Sequence variants of a nanobody designed against an OmpA-like domain

The target is an OmpA-like domain-containing protein from Alphaproteobacteria.

Target sequence: MCENVAFTVYFEWDKSDLTAAAHDLIASAANKAQRCTITLATVTGYTDKSGSKRYNVGLSKRRAEIVRGELVSRGVNGGLITIDYKGESDPAVQTPDGAREPLNRRSAVFIQVR

Starting nanobody, numbered sequentially along the chain: QVQLQESGGGLVQAGGSLRLSCTTSGFNVLNYAISWFRQAPGEEREFVGAIVVIIDRTYYADSVKGRFTISRDNAKNTFYLQMNSLKTEDTAVYYCAAVDLAFFDLRNSKAYAYWGQGTQVTVSS

This is the structural model for those sequences.
Amino acid sequence: MCENVAFTVYFEWDKSDLTAAAHDLIASAANKAQRCTITLATVTGYTDKSGSKRYNVGLSKRRAEIVRGELVSRGVNGGLITIDYKGESDPAVQTPDGAREPLNRRSAVFIQVR
Amino acid sequence: QVQLQESGGGLVQAGGSLRLSCTTSGFNVLNYAISWFRQAPGEEREFVGAIVVIIDRTYYADSVKGRFTISRDNAKNTFYLQMNSLKTEDTAVYYCAAVDLAFFDLRNSKAYAYWGQGTQVTVSS
Repeated sequence: MCENVAFTVYFEWDKSDLTAAAHDLIASAANKAQRCTITLATVTGYTDKSGSKRYNVGLSKRRAEIVRGELVSRGVNGGLITIDYKGESDPAVQTPDGAREPLNRRSAVFIQVR
Repeated sequence: QVQLQESGGGLVQAGGSLRLSCTTSGFNVLNYAISWFRQAPGEEREFVGAIVVIIDRTYYADSVKGRFTISRDNAKNTFYLQMNSLKTEDTAVYYCAAVDLAFFDLRNSKAYAYWGQGTQVTVSS
């Protein structure tokens, strides 16, 4: 039975570069999903609450885009990948405004398969 | 099959130290947080601390911060809870648990799908 794949990759403060761990997770997820028929994928970018809300919308977009690019480089059809970006809204961990929080500096990935 | 197994519990005098171990298997630790909870009789499971390997960060409950330290070994399948300056109120069954980072609430025991069987820690005055 094919199962959908969900995972999260994390970023250093003020960066959108993929870490080695992020590359490994994306590779593993892409390989697992490609054993089935991928029907859609979503990548949602996020930031912590450090920095301005406007700046963080842009940073979250870049974090989603880099993950999409890596999925494409590993054979996922780019036409199936939808990008969303939330800036500092919808944090994984609630923090005071202005706080740096590594668990919130992330891109969440969902890959639907059949 | 995901498995977690605690060890290292026992009896210790207040002010003393104890190190618990949690051996894990059956999952990629980069996708999970490994956390310690404790439960005294008649109480709910209480968050003690967590390690999130993928970001190399540890998190602690305020009641143990500065006294407890979470670490892991180089083989990457054993996690430790070092408990220093122990108090009688630290007496509990200690559990290690794992939560998928795709669907986590780090401090909420009800979010955790995988649990060890627990190890008793008793701190005497």

All structures, and the effect of every mutation, are computed predictions rather than measurements.

(1) F103P is predicted to make the binder less potent than the starting design, which remains the incumbent, the best design so far. Binder Phe103, in CDR3, rests against target Ala6, and the mutant has no reliably modelled binding mode. Proline both removes the aromatic ring and restricts the backbone, and either change could disturb the loop beside this target strand.

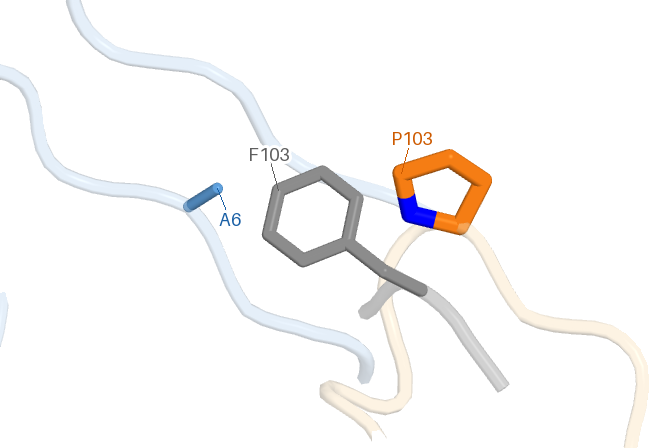
F103P beside target Ala6, with the old side chain in gray, the new one in orange and the target in blue. Here and below, any dashes link polar atoms that lie close in one sampled model; only those that persist from model to model count as bonds in the text.

(2) In the L30K+A113S mutant, predicted recognition of the target is far poorer than in the incumbent. Binder Leu30, in CDR1, only grazes target Ala21 and Leu25, while binder Ala113, in CDR3, makes no consistent contact. The mutant cannot be placed with confidence. Such sparse contacts do not explain the loss, and this pairing cannot separate the two mutations.

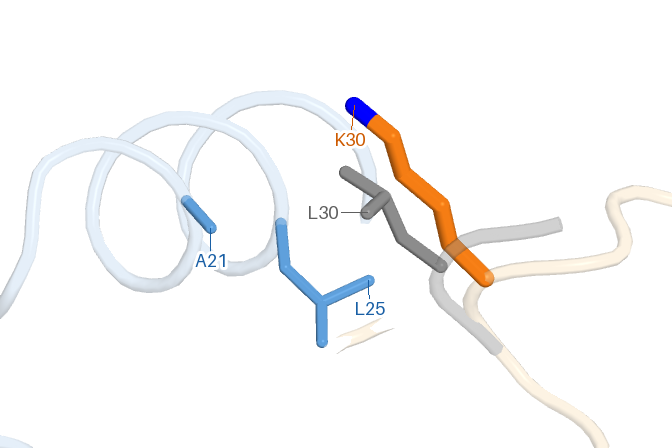
L30K with target Ala21 and Leu25.

(3) Under L30V, predicted affinity falls far below the incumbent's, and no dependable complex emerges. Valine keeps binder position 30 hydrophobic but is shorter and branches closer to the backbone. The light contact of leucine with target Ala21 and Leu25 may matter more than it appears to, or leucine may support the shape of CDR1.

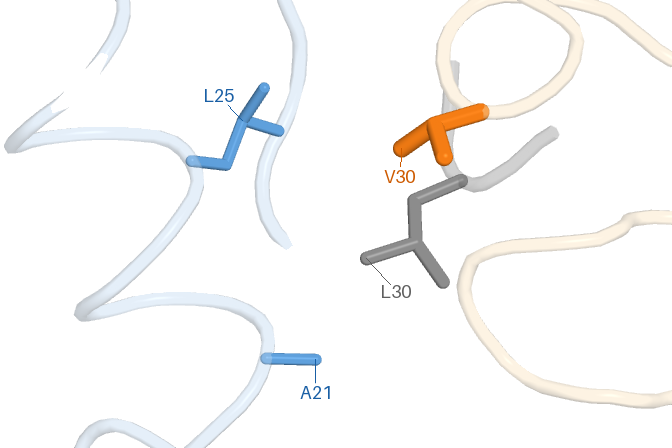
L30V with target Ala21 and Leu25.

(4) Benchmarked against the incumbent, I55F+A102V ranks far lower for predicted binding. Binder Ile55, in CDR2, fits against target Tyr10 and the helical residues Pro102 and Leu103, while binder Ala102, in CDR3, meets target Ala6. Both mutations add bulk, and the mutant's placement is uncertain. A rigid phenyl ring might crowd the CDR2 site, but neither change is tested alone.

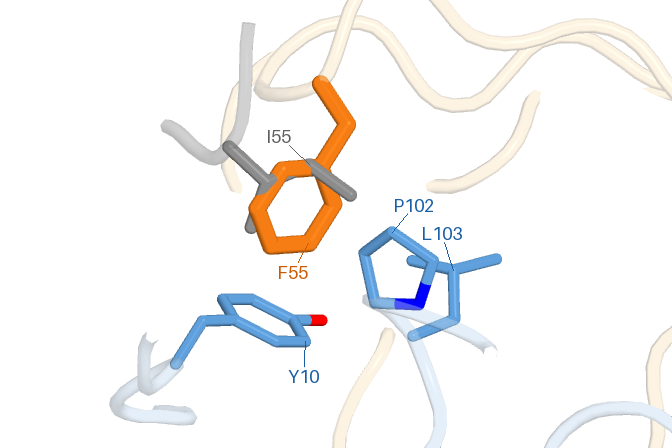
I55F with target Tyr10, Pro102 and Leu103.

(5) For F104L+D105K versus the incumbent, the prediction is far better binding, and both CDR3 mutations are carried forward. Binder Leu104 keeps the contacts that phenylalanine made with target Ala92 and Leu103, giving up Val93. Binder Asp105 had no steady partner, whereas Lys105 forms a salt bridge with target Asp90 and hydrogen bonds to the backbone of Asp90 and Pro91. A long, positive side chain plausibly suits this acidic loop, despite the like charge of target Arg106 nearby. Elsewhere, binder Leu101 and Ala102 gain backbone hydrogen bonds to target Thr8, binder Asp100 meets target Ala6, and binder Arg57 is no longer close to the positive target Arg105. The gain belongs to the pair of mutations.

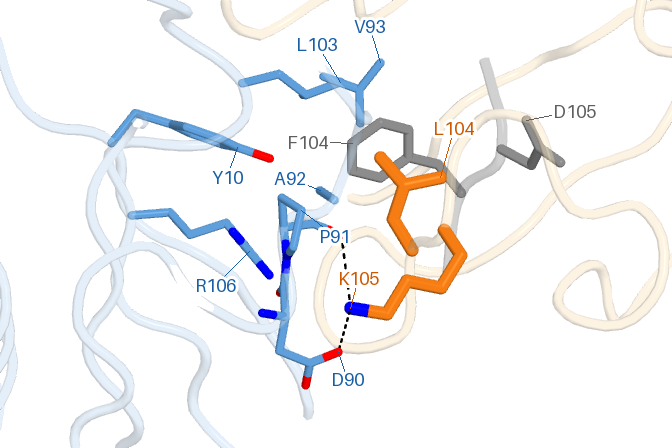
F104L+D105K with target Asp90, Pro91, Ala92, Val93, Leu103 and Arg106.

(6) L104N is expected to leave the binder far less potent than the incumbent. Binder Leu104 sits against target Ala92 and Leu103, which asparagine hardly reaches, and binder Asp100 also loses its packing against target Ala6. A shorter, polar amide is probably a poor substitute for a hydrocarbon side chain on this nonpolar patch.

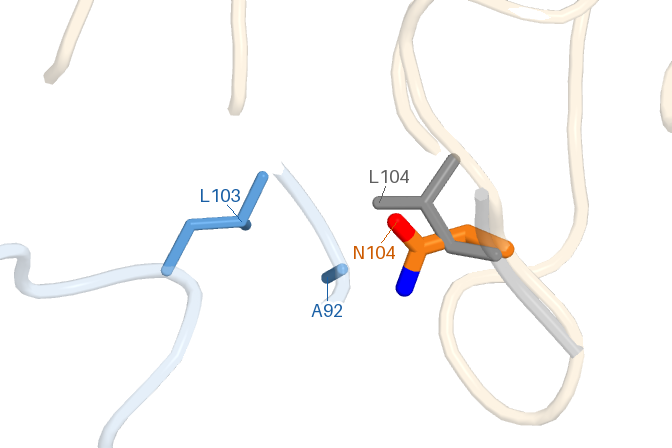
L104N with target Ala92 and Leu103.

(7) In the A102I mutant, modelled recognition of the target is better, and it becomes the incumbent. Binder Ile102 retains the backbone hydrogen bond to target Thr8 and adds packing against Ala6, Ala108 and Phe110 on the target's strands. Covering this hydrophobic surface appears to outweigh the losses: binder Asp100 and Phe103 no longer pack against target Ala6, and binder Leu101 gives up its hydrogen bond to target Thr8.

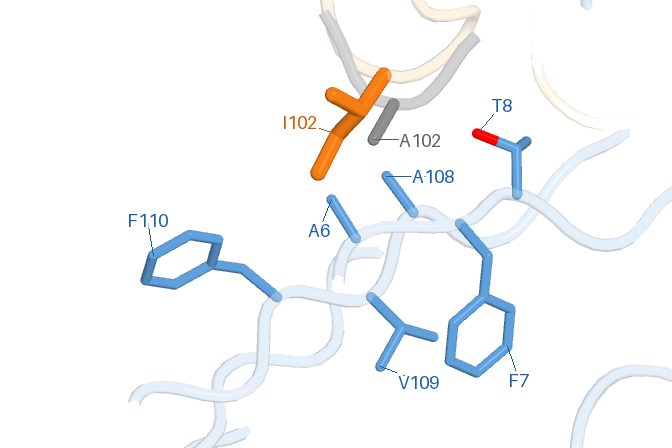
A102I with target Ala6, Phe7, Thr8, Ala108, Val109 and Phe110.

(8) Under D100N+L101K, computed affinity drops steeply from that of the incumbent. In CDR3, binder Asp100 only brushes target Ala6, and binder Leu101 lies against target Tyr10. The mutant, which has no trustworthy pose, loses a negative charge and gains a positive one. Replacing the hydrophobic partner of the tyrosine ring with lysine could be costly, although this mutant alone cannot assign the loss.

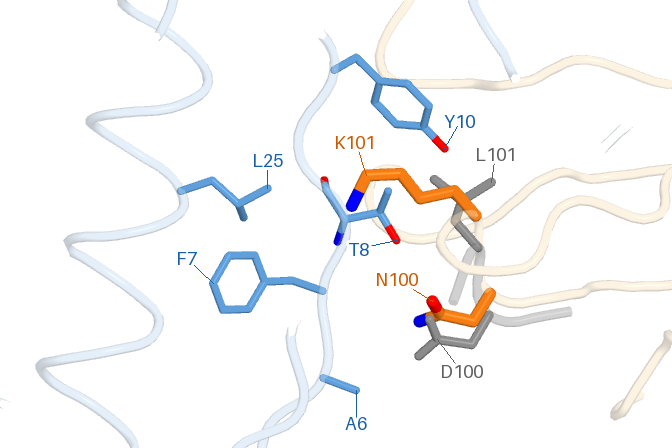
D100N+L101K laid onto the incumbent's pose, with target Ala6, Phe7, Thr8, Tyr10 and Leu25.

(9) Set against the incumbent, L104F ranks far lower for predicted binding. The restored binder Phe104 touches target Ala92 and Leu103, as leucine does. Binder Leu101 even regains its backbone hydrogen bond to target Thr8, and binder Lys105 is no longer near target Arg106, so the contacts do not account for the decline. Together with L104N, the result suggests a preference for a medium-sized aliphatic residue, and hints that leucine contributes to the gain in mutant 5.

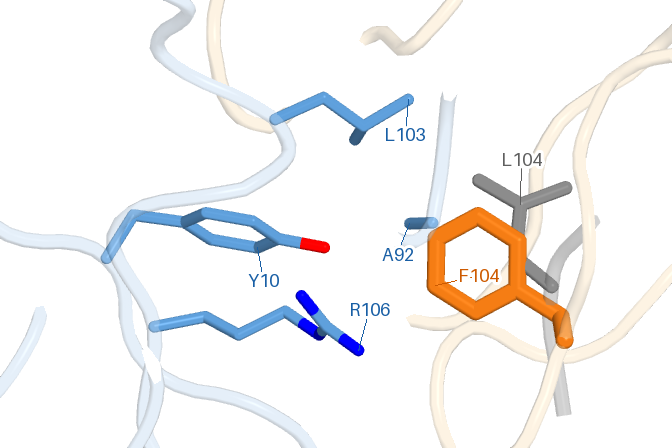
L104F with target Tyr10, Ala92, Leu103 and Arg106.

(10) For L101Q versus the incumbent, the prediction is far worse binding. Binder Leu101 normally leans on target Tyr10, and with glutamine the complex cannot be modelled confidently. Since glutamine is polar but uncharged, the loss of nonpolar contact with the ring is an explanation that would fit both this mutant and the lysine of mutant 8.

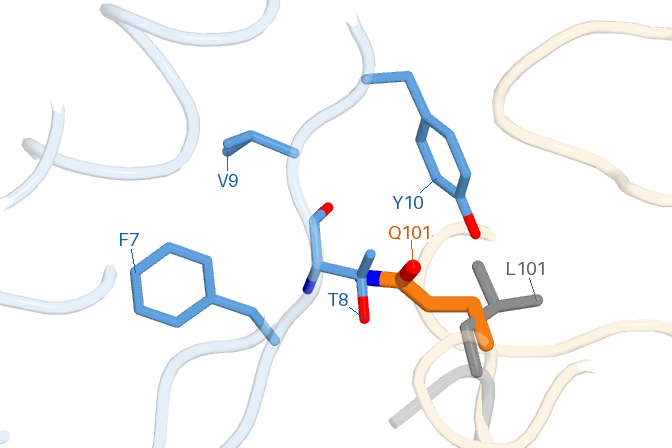
L101Q laid onto the incumbent's pose, with target Phe7, Thr8, Val9 and Tyr10.

(11) K105L is predicted to render the binder far less potent than the incumbent. Binder Lys105 pairs with target Asp90 and donates a hydrogen bond to the backbone of target Pro91. Leucine can do neither, and the mutant finds no convincing placement. Removing the charge near target Arg106 evidently does not compensate, which suggests that this loop prefers a positive, hydrogen-bonding partner to a hydrophobic one.

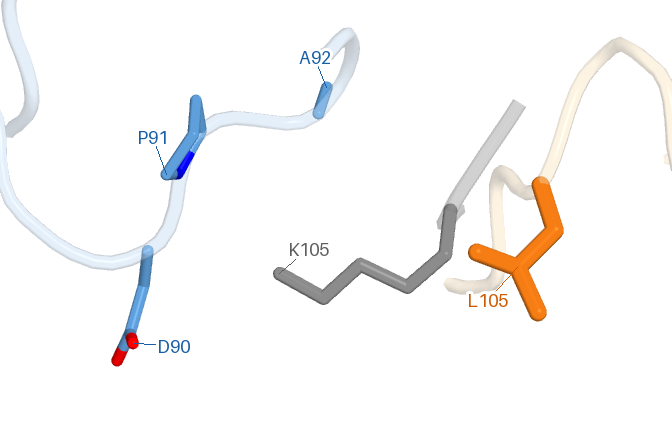
K105L with target Asp90, Pro91 and Ala92.

(12) In the V52W mutant, predicted recognition is far poorer than in the incumbent. Binder Val52, in CDR2, contacts target Leu103, a helical residue also approached by binder Ile55, Tyr59 and Leu104. Tryptophan is probably too large for this shared space, although without a reliable structure of the mutant the crowding remains an inference.

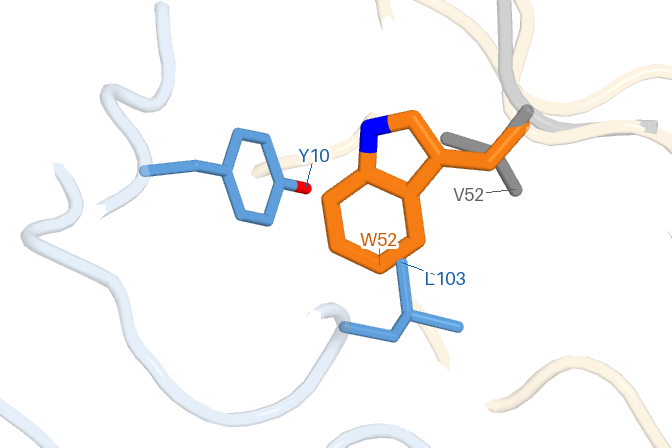
V52W laid onto the incumbent's pose, with target Tyr10 and Leu103.

(13) Under I102W, expected affinity goes down sharply relative to the incumbent. Binder Trp102 keeps the contacts with target Ala6, Ala108 and Phe110 and adds Phe7 and Val109, but lacks the backbone hydrogen bond to target Thr8. Further along CDR3, Leu104 loses target Ala92, and binder Lys105 loses its bonds to target Asp90 and Pro91. The large ring seems to gain local contact at the cost of displacing the rest of the loop.

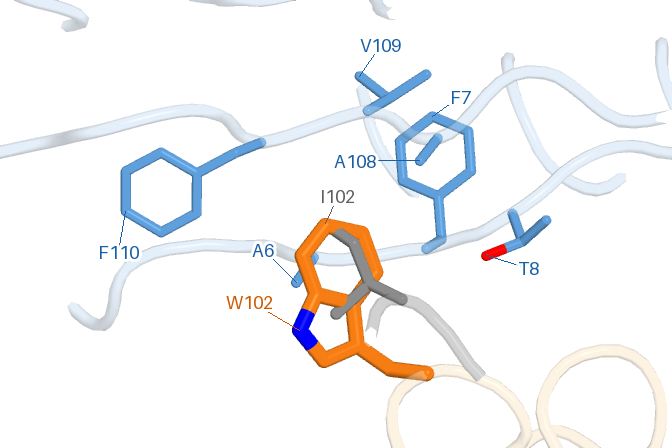
I102W with target Ala6, Phe7, Thr8, Ala108, Val109 and Phe110.

(14) Compared with the incumbent, K105R ranks lower for modelled binding. Binder Arg105 preserves the salt bridge to target Asp90 and stays near target Arg106, but the hydrogen bond to the target Pro91 backbone is gone. Binder Ile54 gains a contact with target Leu25. The broad guanidinium group may fit less well in this setting than the compact amino group of lysine, despite having the same charge.

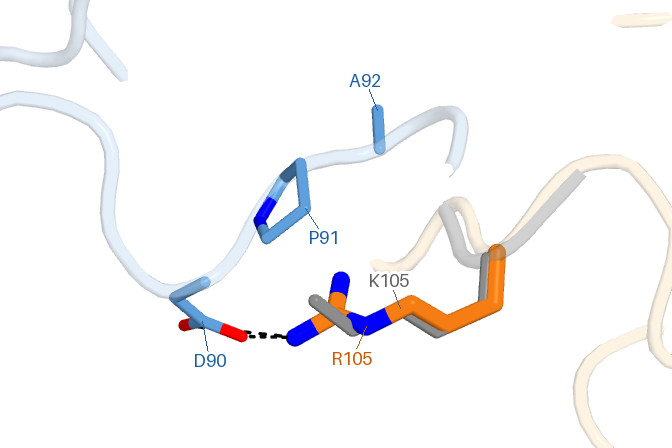
K105R with target Asp90, Pro91 and Ala92.

(15) For L106D versus the incumbent, computed binding is far worse. Binder Leu106, in CDR3, shares a main-chain hydrogen bond with target Ala92 and nestles against target Val93 and Leu103. The mutant has no well-defined bound position. Aspartate would bring a charge that prefers water onto a hydrophobic surface, which probably costs the packing and may unsettle the backbone pairing too.

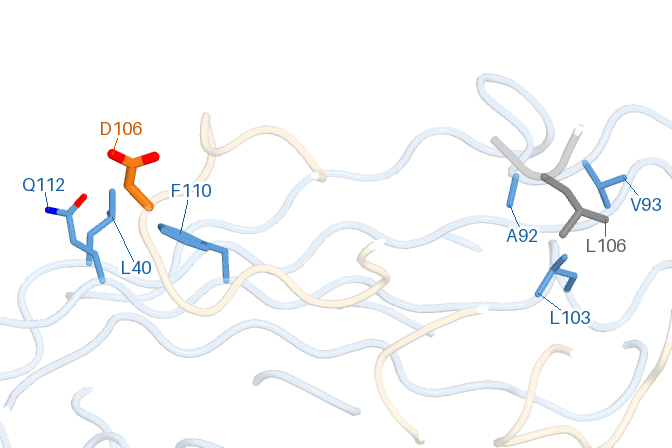
L106D laid onto the incumbent's pose, with target residues including Ala92, Val93, Leu103 and Phe110.

(16) D100N is predicted to make the binder far more potent than the incumbent, and is carried forward. Where binder Asp100 scarcely met target Ala6, Asn100 packs against it and hydrogen bonds to its backbone. Binder Asn31 and Ile102 also gain contacts with target Phe7. Asparagine is about the size of aspartate but is neutral and can donate a hydrogen bond, which probably lets it settle against the strand. Because mutant 8 has the same parent, its loss now points to L101K.

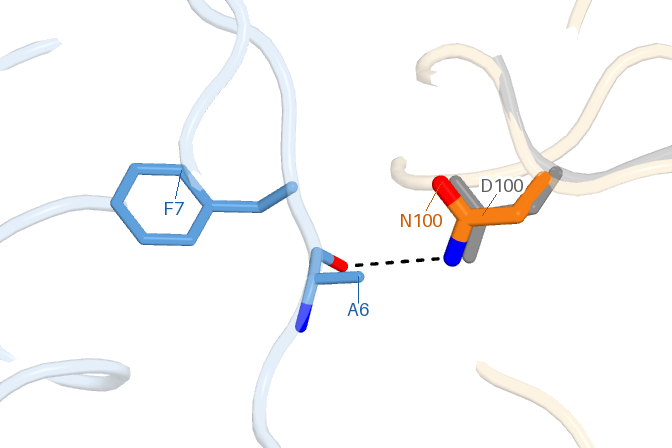
D100N with target Ala6 and Phe7.

(17) In the K105R mutant of the new incumbent, predicted recognition is about the same, and lysine is retained. Binder Arg105 remains near target Arg106 but makes neither the salt bridge to target Asp90 nor the hydrogen bond to target Pro91. The contacts do not explain why this is tolerated when mutant 14, which keeps the bridge, ranks lower. Possibly binder Asn100 makes the interface less dependent on the exact bonds at position 105.

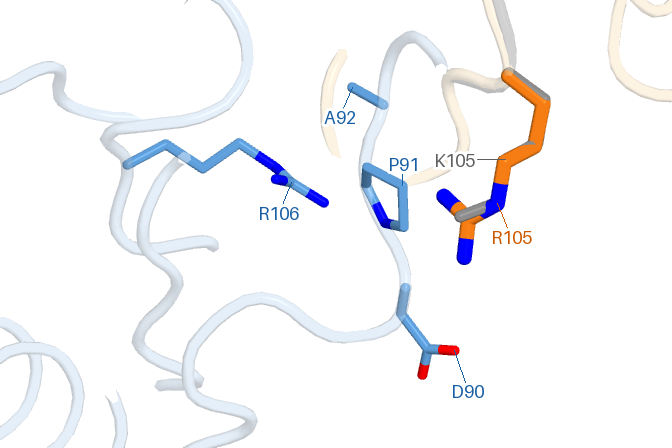
K105R with target Asp90, Pro91, Ala92 and Arg106.

(18) Under Y59P, predicted affinity holds roughly steady, and the incumbent is unchanged. Binder Tyr59, in CDR2, hydrogen bonds to target Glu101 and lies against both Glu101 and Leu103. Proline only skims target Leu103, and binder Leu104 and Leu106 also lose their packing on that residue. The absence of a penalty is not explained by the contacts, but it suggests that the tyrosine is dispensable in this background.

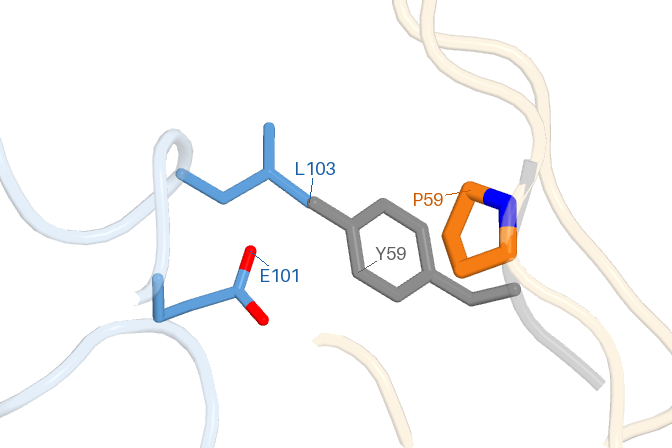
Y59P with target Glu101 and Leu103.

The best design of the series is mutant 16, which carries D100N+A102I+F104L+D105K. It ranks far above the start for predicted binding, and its interface is modelled with confidence.

Its sequence is: QVQLQESGGGLVQAGGSLRLSCTTSGFNVLNYAISWFRQAPGEEREFVGAIVVIIDRTYYADSVKGRFTISRDNAKNTFYLQMNSLKTEDTAVYYCAAVNLIFLKLRNSKAYAYWGQGTQVTVSS

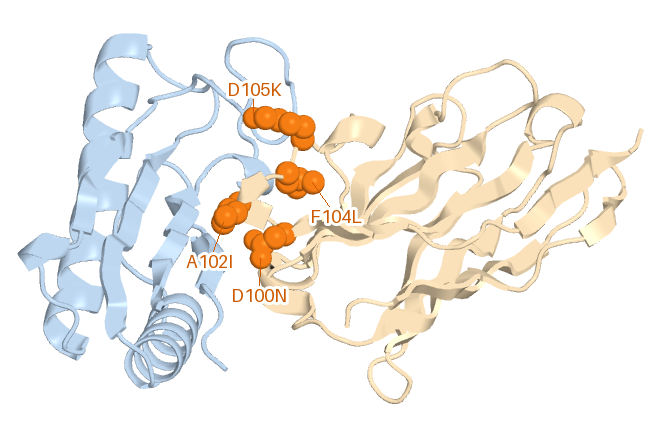
The whole final complex, with the target in pale blue, the binder in pale orange and the side chains that differ from the start as orange spheres.

The predictions favor a binder whose CDR3 spans the target's strands, its Asp90 to Val93 loop and its helical Leu103. On the strand side, they favor a neutral hydrogen-bonding asparagine at binder position 100 for the backbone of target Ala6, leucine at 101 for target Tyr10, and isoleucine at 102 for target Ala6, Phe7 and Ala108. On the loop side, they favor leucines at binder positions 104 and 106, which together cover target Ala92, Val93 and Leu103. Between them, a positive residue at 105 suits the region of target Asp90, with lysine the safer choice because arginine matches it only alongside binder Asn100. Outside CDR3, the predictions support keeping binder Leu30, Val52 and, less certainly, Ile55, whereas Tyr59 appears replaceable.

The changes they disfavor are polar or charged residues at binder positions 101, 104 and 106, aromatic bulk at 52, 102 and 104, proline at 103 and leucine at 105. Across the hydrophobic sites, aliphatic side chains of moderate size are predicted to serve better than large rings, even where a ring touches more of the target.